# Tuning a minibinder against a Bacillales thioredoxin domain-containing protein

Target sequence, possibly one domain of the full protein: MNENTFLALGRIHRREALFFSTPLCGTCRVAERLLEAAASIGGTVPVSKININFAPKLREKWQIRSVPALVILENGQPVETVYAMQSAAALFMRLKKPGIEA

Starting binder, 94 residues: QSEREQQLRLLRAAFVVLGGNPRIEREIERLERDPNASLREMERLFMEIMDAIDQQMEREYSGENPNREALYNERYLLRFLRRRFRRVRRRRRQ

Co-folded model of the target and the binder:
Amino acid sequence: MNENTFLALGRIHRREALFFSTPLCGTCRVAERLLEAAASIGGTVPVSKININFAPKLREKWQIRSVPALVILENGQPVETVYAMQSAAALFMRLKKPGIEA
Amino acid sequence: QSEREQQLRLLRAAFVVLGGNPRIEREIERLERDPNASLREMERLFMEIMDAIDQQMEREYSGENPNREALYNERYLLRFLRRRFRRVRRRRRQ
């Protein structure tokens, strides 16, 4: 996703996430696999992928310090930024829709 | 969308939680290539993966003061995976 498209269209999801990465980033590839696993389980909010090299406005606005980074949005506003992306279970808990129980 | 596709997605998700096993990965790949793979084969492999994760958790969190948040998250995920896999089975249609 292009950051200008994100900024221009406005976000209609009550809760969603943006995953910031770069090409040729091994830890980003690991994080992406964990996110895909979480999404495959179901009951998670939408996740969009953004190349941070092409997102200077969002990087500055949200003060993203490094990649991989997962930014949780509520009504288009960041409420949490997650940098520790090594556990599928931890990521699932961050991404699950409210009110979903095992 | 199909039950087979949903089951394969859940198998792959469970495999990511397990964190790697060359034999299991080869079995998943075989099931992905076989359009006639049975529900029973997928269930057997899913249960094998779940058992392997349980054994990892026993080793990793066996101690007097384990990381309680991490253990809670892992247990939650496993219960949710088992529940989702059972729901796919029960939603069989003619």
């Amino acid at each position: 996703m292009n950051e200008n498209t994100f900024l221009a269209l406005g976000r209609i999801h009550r809760r969603e996430a943006l995953f910031f990465s770069t090409p040729l980033c091994g830890t980003c590839r690991v994080a992406e696999r964990l996110l895909e696993a979480a999404a495959s389980i179901g009951g998670t909010v939408p996740v969009s992928k953004i190349n941070i090299n092409f997102a200077p406005k969002l990087r500055e606005k949200w003060q993203i310090r490094s990649v991989p980074a997962l930014v949780i949005l509520e009504n288009g506003q960041p409420v949490e930024t997650v940098y520790a992306m090594q556990s599928a279970a931890a990521l699932f808990m961050r991404l699950k829709k409210p009110g979903i129980e095992a | 969308q199909s039950e087979r596709e949903q089951q394969l997605r859940l198998l792959r998700a469970a495999f990511v939680v397990l964190g790697g096993n060359p034999r299991i990965e080869r079995e998943i790949e075989r099931l992905e290539r076989d359009p006639n793979a049975s529900l029973r084969e997928m269930e057997r492999l899913f249960m094998e993966i779940m058992d392997a994760i349980d054994q990892q958790m026993e080793r990793e969190y066996s101690g007097e003061n384990p990381n309680r948040e991490a253990l809670y998250n892992e247990r939650y995920l496993l219960r949710f995976l088992r529940r989702r896999f059972r729901r796919v089975r029960r939603r069989r249609r003619q």

The site on the target is largely nonpolar. It includes helical residues L34, A37, A88, A89, F92 and M93, and loop residues I41, G42, K96 and I100 to A102. The binder meets it with helices 1 and 4.

Every structure and outcome here is a computed prediction, untested in the laboratory. Each round mutates the template, meaning the best binder so far, and is compared with it.

## Round 1

Q: Binder E74, in helix 4, rests against target A89. What does E74A do?

A: The variant is predicted to bind worse, so the template stays. Alanine only grazes A89, and the reduced contact may contribute.

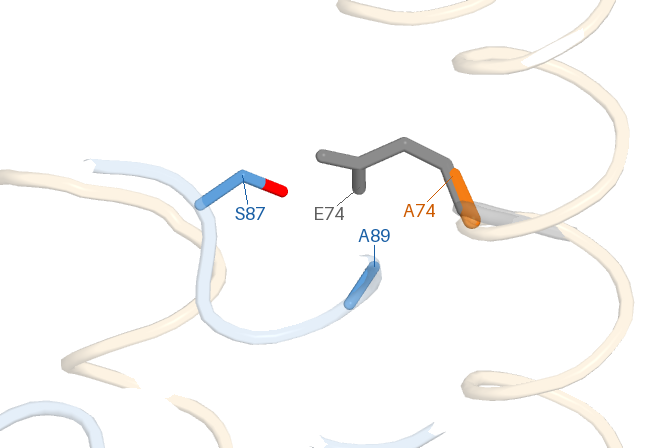
E74A near target S87 and A89, with the old side chain gray, the new one orange and target residues blue. These views use one predicted model apiece and draw its polar contacts as dashes; the description keeps to bonds found in a majority of the models.

## Round 2

Q: Binder L81, in helix 4, lies against target I41. How does L81S fare?

A: It underperforms by a wide margin in silico and is dropped. The binder cannot be placed reliably, so its new contacts are unknown. A small, polar serine probably cannot cover the hydrophobic I41 as leucine does.

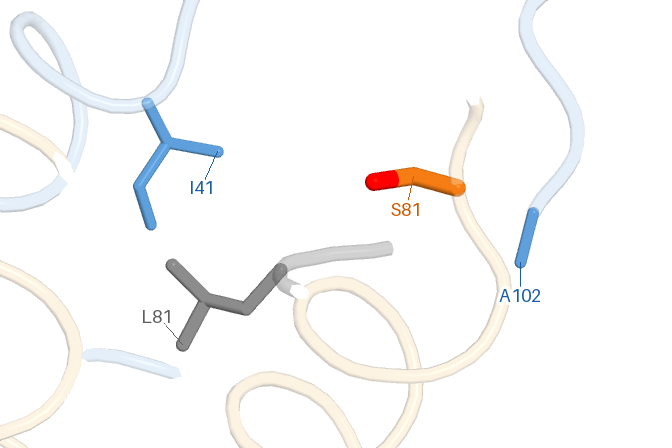
L81S laid onto the template's pose, with target I41 and A102.

## Round 3

Q: E74V puts a branched, nonpolar side chain where the binder's glutamate meets target A89. What follows?

A: The modelled interface deteriorates, and E74 stays. Valine hardly reaches A89, and binder Y76 loses its hydrogen bond to the backbone of target I100. Valine's short reach and poor fit in helices may both play a part.

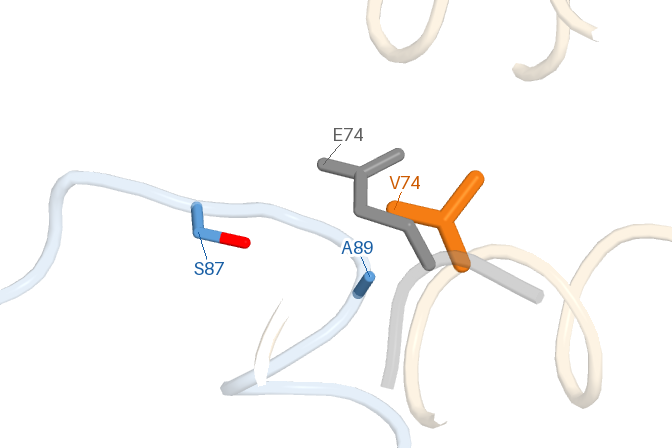
E74V beside target S87 and A89.

## Round 4

Q: Binder F80, in helix 4, contacts target I41, F92, I100, E101 and A102. What is the effect of F80L?

A: The variant is predicted to bind better and becomes the template. Leucine keeps I41 and F92 while giving up the target's tail. Fewer contacts do not explain a gain, though a smaller hydrophobic side chain may fit more comfortably here.

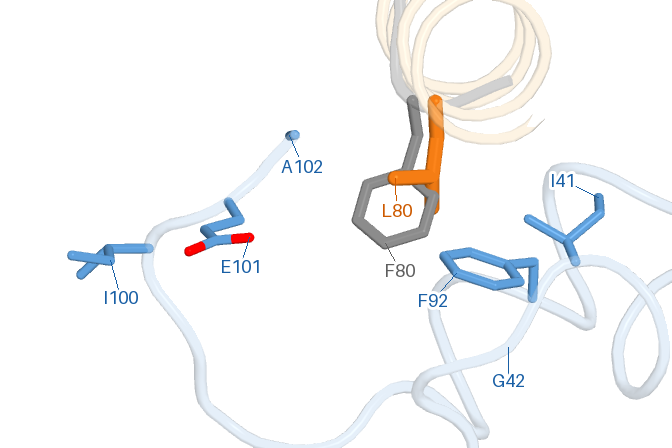
F80L among target I41, G42, F92 and I100 to A102.

## Round 5

Q: Binder N73, in helix 4, touches target A89 and M93. What happens with N73F?

A: Predicted binding is far weaker, and the mutation is discarded. The ring contacts target I41, A88, A89 and F92, and the pose shifts. Binder L10 and A13 gain target I41 and binder E69 gains M93, but binder V16 loses target L34 and binder Y76 loses M93 and K96. The ring seems to compete for the patch binder L77 already covers, displacing the binder.

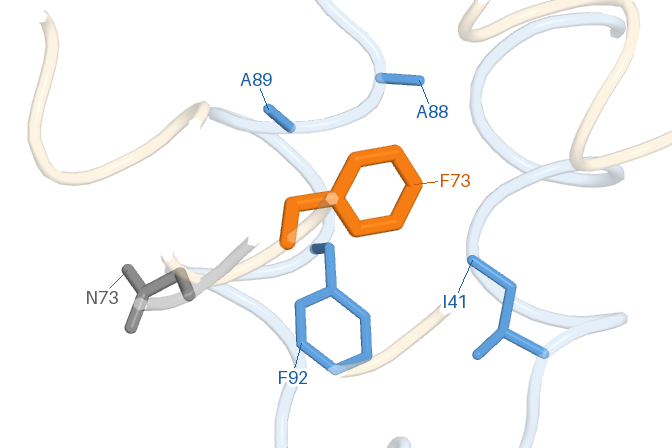
N73F with target I41, A88, A89 and F92, the old binder laid onto the new pose.

## Round 6

Q: Binder L77, in helix 4, sits against target I41, A88, A89 and F92. How does L77F compare?

A: It outperforms the template in silico and is carried forward with F80L. Phenylalanine keeps those partners and adds target A38, probably filling the nonpolar hollow more completely. Binder L10 now meets target S40, and binder E74 hydrogen-bonds to target S87. Meanwhile, binder Y76 loses target K96, and binder R83 loses a hydrogen bond to the backbone of target A102.

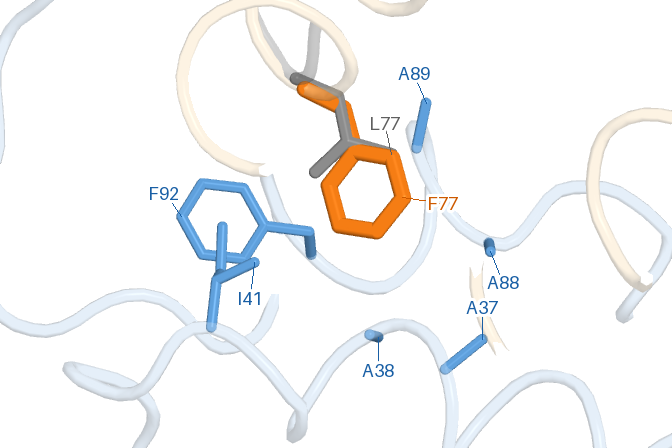
L77F among target A37, A38, I41, A88, A89 and F92.

## Round 7

Q: Binder L80 contacts target I41 and F92. What comes of swapping in its isomer, L80I?

A: Predicted binding is about the same, so leucine remains. Isoleucine keeps both partners and adds target E101 and A102, and binder R79 also picks up A102. As in round 4, contact between this position and the tail appears to count for little.

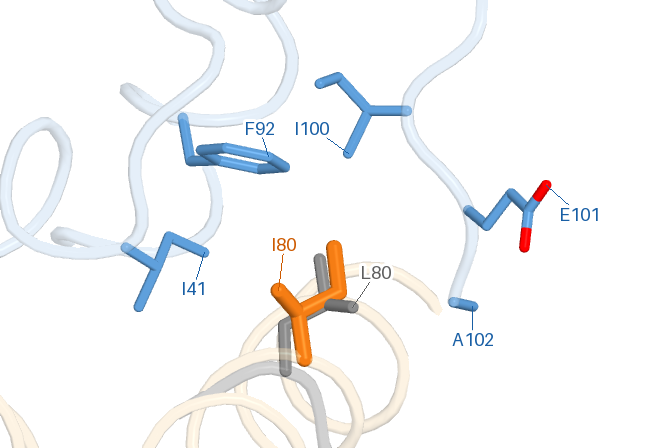
L80I with target I41, F92 and I100 to A102.

## Round 8

Q: Binder E74 now hydrogen-bonds to target S87 as well as touching A89. What does E74L do?

A: The variant performs about level with the template in silico and is not adopted. Leucine loses the S87 bond and only brushes A89, while binder R83 gains a hydrogen bond to the backbone of target E101. That may compensate, or this template may depend less on E74 than the starting design does.

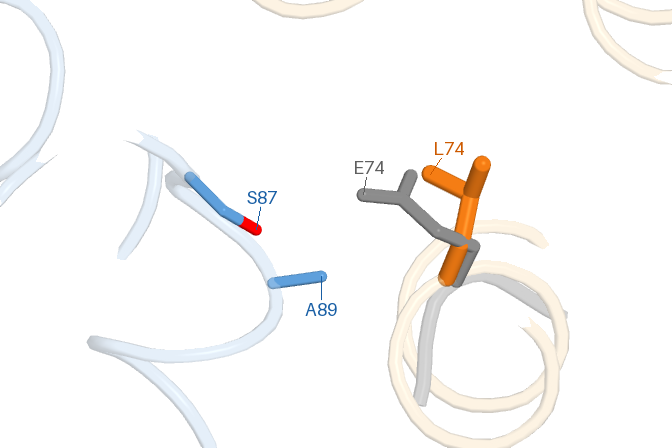
E74L beside target S87 and A89.

## Round 9

Q: Binder F77 contacts target A38, I41, A88, A89 and F92. How does F77I fare?

A: The modelled interface deteriorates sharply, and F77 stays. Isoleucine keeps I41, A89 and F92 but misses A38 and A88. Binder Y76 regains target K96, but binder L10 leaves target S40 and the bond from binder E74 to target S87 disappears. Leucine reaches A88 and phenylalanine reaches A38 too, suggesting that shape and reach matter beyond hydrophobicity.

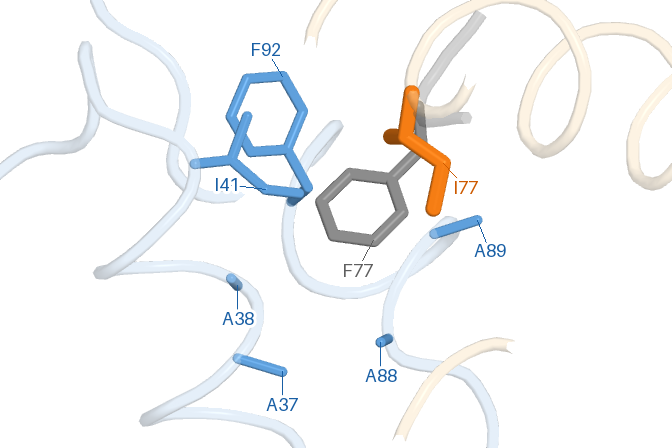
F77I among target A37, A38, I41, A88, A89 and F92.

## Round 10

Q: Binder A13, in helix 1, meets target A37, while binder R79, in helix 4, just skims target A102. What is the effect of A13N/R79F?

A: The pair is predicted to bind more weakly, and neither mutation is kept. N13 retains A37 and hydrogen-bonds to target S40, while F79 finds no lasting partner. Binder L10, V16 and Y76 lose target S40, A37 and F92, respectively. Asparagine may crowd a close approach between helices, but the two mutations' effects cannot be separated.

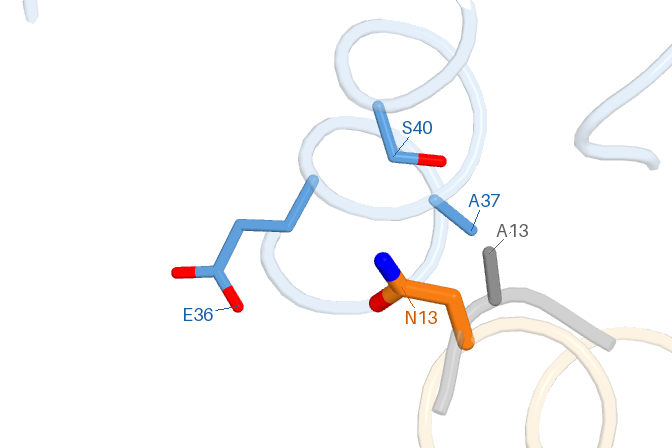
A13N with target E36, A37 and S40.

## Round 11

Q: In binder helix 1, L10 contacts target S40 and I41, and A13 contacts target A37. What happens with L10Y/A13L?

A: This variant underperforms heavily in silico, leaving the template unchanged. L13 touches A37 and I41, but Y10 has no stable contact and binder L81 loses I41. The added bulk may disturb the packing around I41, although either mutation could be responsible.

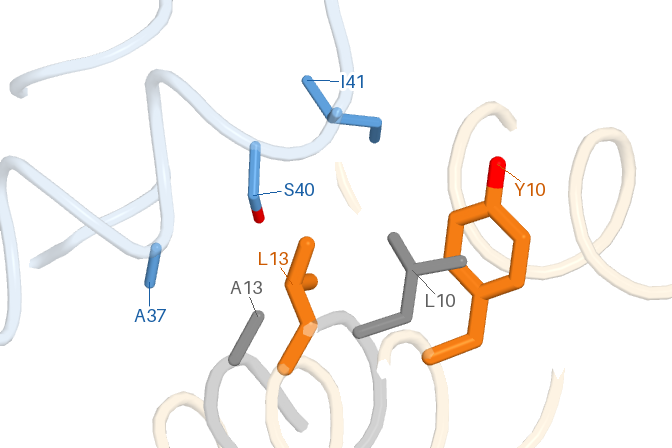
L10Y/A13L with target A37, S40 and I41.

## Round 12

Q: In binder helix 4, Y76 contacts target F92, M93, E101 and A102 and hydrogen-bonds to the A102 backbone. Binder R89, farther along, makes no consistent contact. How does Y76F/R89Q compare?

A: It is predicted to bind more tightly, and both mutations enter the template. F76 gives up the hydrogen bond but keeps its neighbours and adds target K96 and I100. Binder R79 settles against A102, and binder R83 bonds to the E101 backbone. Removing the hydroxyl may let the ring seat more closely. Binder Q89 stays off the interface, making Y76F the likelier cause, though neither mutation is tested alone.

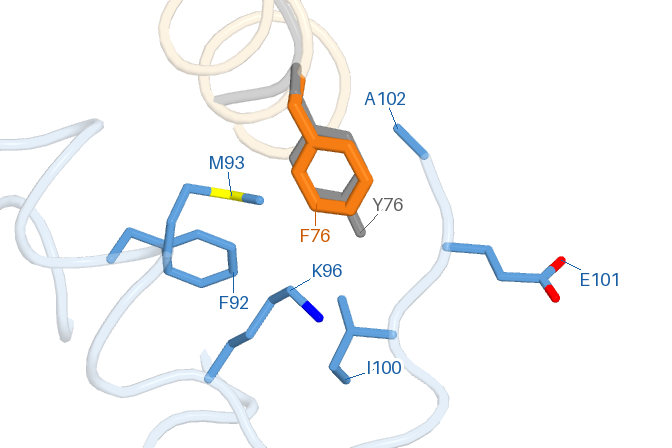
Y76F among target F92, M93, K96 and I100 to A102.

## Round 13

Q: Binder F76 lies against target F92, M93, K96 and I100 to A102. What does F76D do?

A: The variant is predicted to bind worse, so F76 is retained. Aspartate makes no persistent contact, binder N73 loses target A89, and binder R79 and L80 lose target A102. A short, charged side chain is probably a poor substitute for a ring on this mostly nonpolar surface, even with K96 nearby.

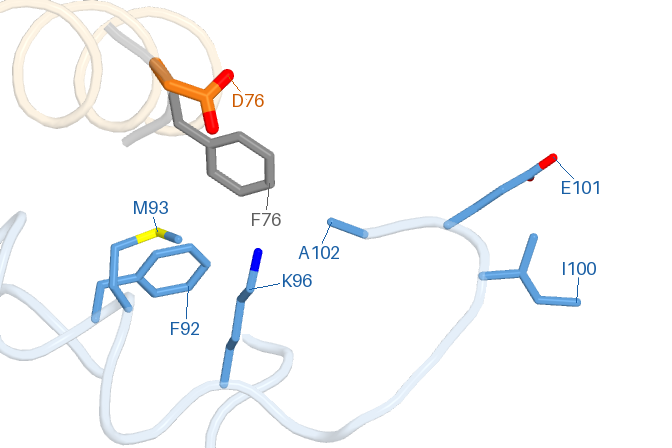
F76D with target F92, M93, K96 and I100 to A102.

## Round 14

Q: Binder E74 still bonds to target S87 and touches A89. What follows from E74S?

A: Predicted binding is essentially unchanged, and the template stands. Serine lacks the S87 bond and scarcely meets A89. Together with E74L, this suggests that the bond is dispensable. The contacts do not explain why alanine and valine cost more, but those mutations are made on a different template.

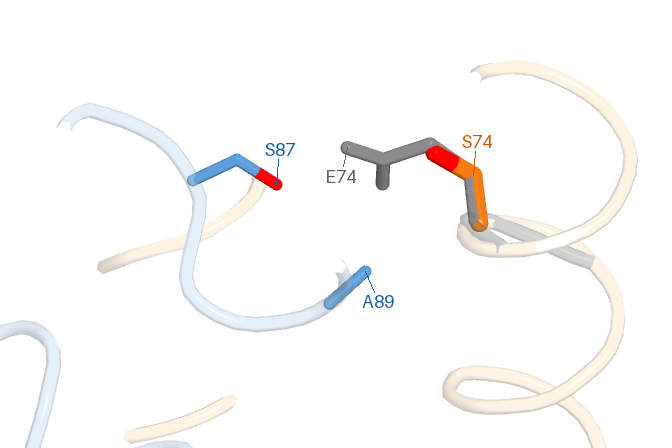
E74S beside target S87 and A89.

## Round 15

Q: Binder V16, in helix 1, contacts target L34 and A37, and binder L81 contacts target I41. How does V16W/L81I fare?

A: It underperforms in silico and is set aside. W16 keeps its partners and adds target R33, while I81 still touches I41. Binder R9 and Y72 gain target S40 and M93, respectively, but binder L10, A13 and E74 lose their links to target S40, A37 and S87. The bulky tryptophan may lever helix 1 out of place, though L81I could also contribute.

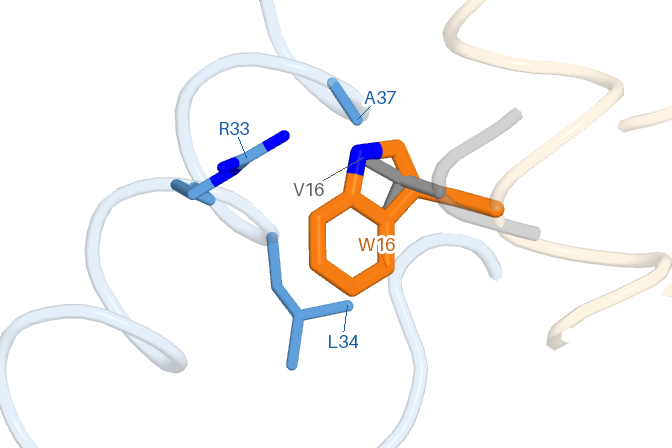
V16W with target R33, L34 and A37.

## Round 16

Q: In binder helix 4, N73 touches target A89 and M93, while R84 touches target I41 and hydrogen-bonds to its backbone. What is the effect of N73D/R84K?

A: The modelled interface is about as good as before, and the template is kept. D73 holds A89 and M93, and K84 touches I41 without the hydrogen bond. Binder E74 also loses its bond to target S87. The similarly sized replacements seem to preserve the packing, which may matter more than these bonds.

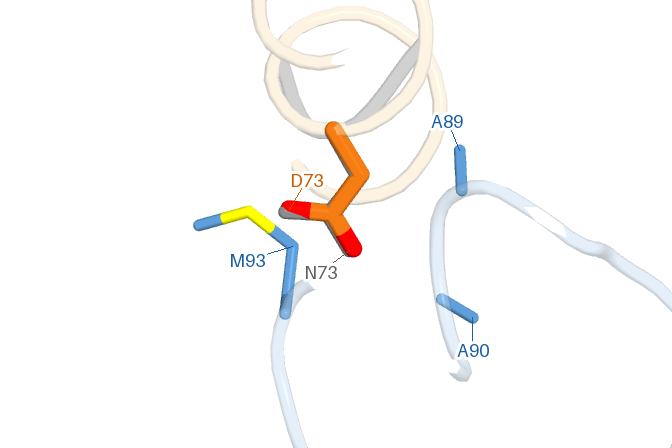
N73D with target A89, A90 and M93.

## What this target wants from a binder

The best design comes from round 12. It carries Y76F/L77F/F80L/R89Q and is predicted to bind far better than the start, with a confidently modelled interface.

Final sequence: QSEREQQLRLLRAAFVVLGGNPRIEREIERLERDPNASLREMERLFMEIMDAIDQQMEREYSGENPNREALYNERFFLRLLRRRFRRVQRRRRQ

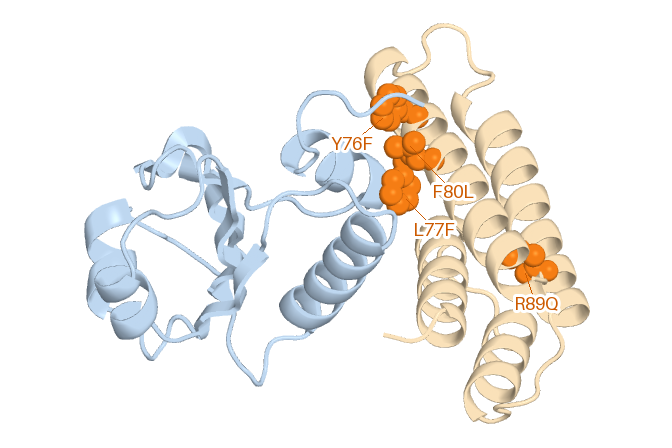
The final complex, with the target pale blue, the binder pale orange and the side chains of Y76F/L77F/F80L/R89Q as orange spheres.

The predictions favor a well-fitted hydrophobic face on binder helix 4, centred on target I41 and F92. Phenylalanine does best at 77, where it reaches target A38 and A88, and suits 76, where it lies between target M93 and the tail. Position 80 favors leucine or isoleucine, and 81 favors leucine over a small polar residue. On helix 1, the predictions support keeping L10, A13 and V16 against the target stretch from L34 to I41, although these positions are only changed in double mutants.

The polar edge looks more forgiving. In the later templates, binder position 74 accepts glutamate, leucine or serine, and N73D/R84K is tolerated.

The predictions disfavor a large ring at 73, aspartate at 76, isoleucine at 77, serine at 81 and, less certainly, extra bulk on helix 1. Added contacts alone are a poor guide, since several variants gain some while losing established packing and are predicted to bind worse.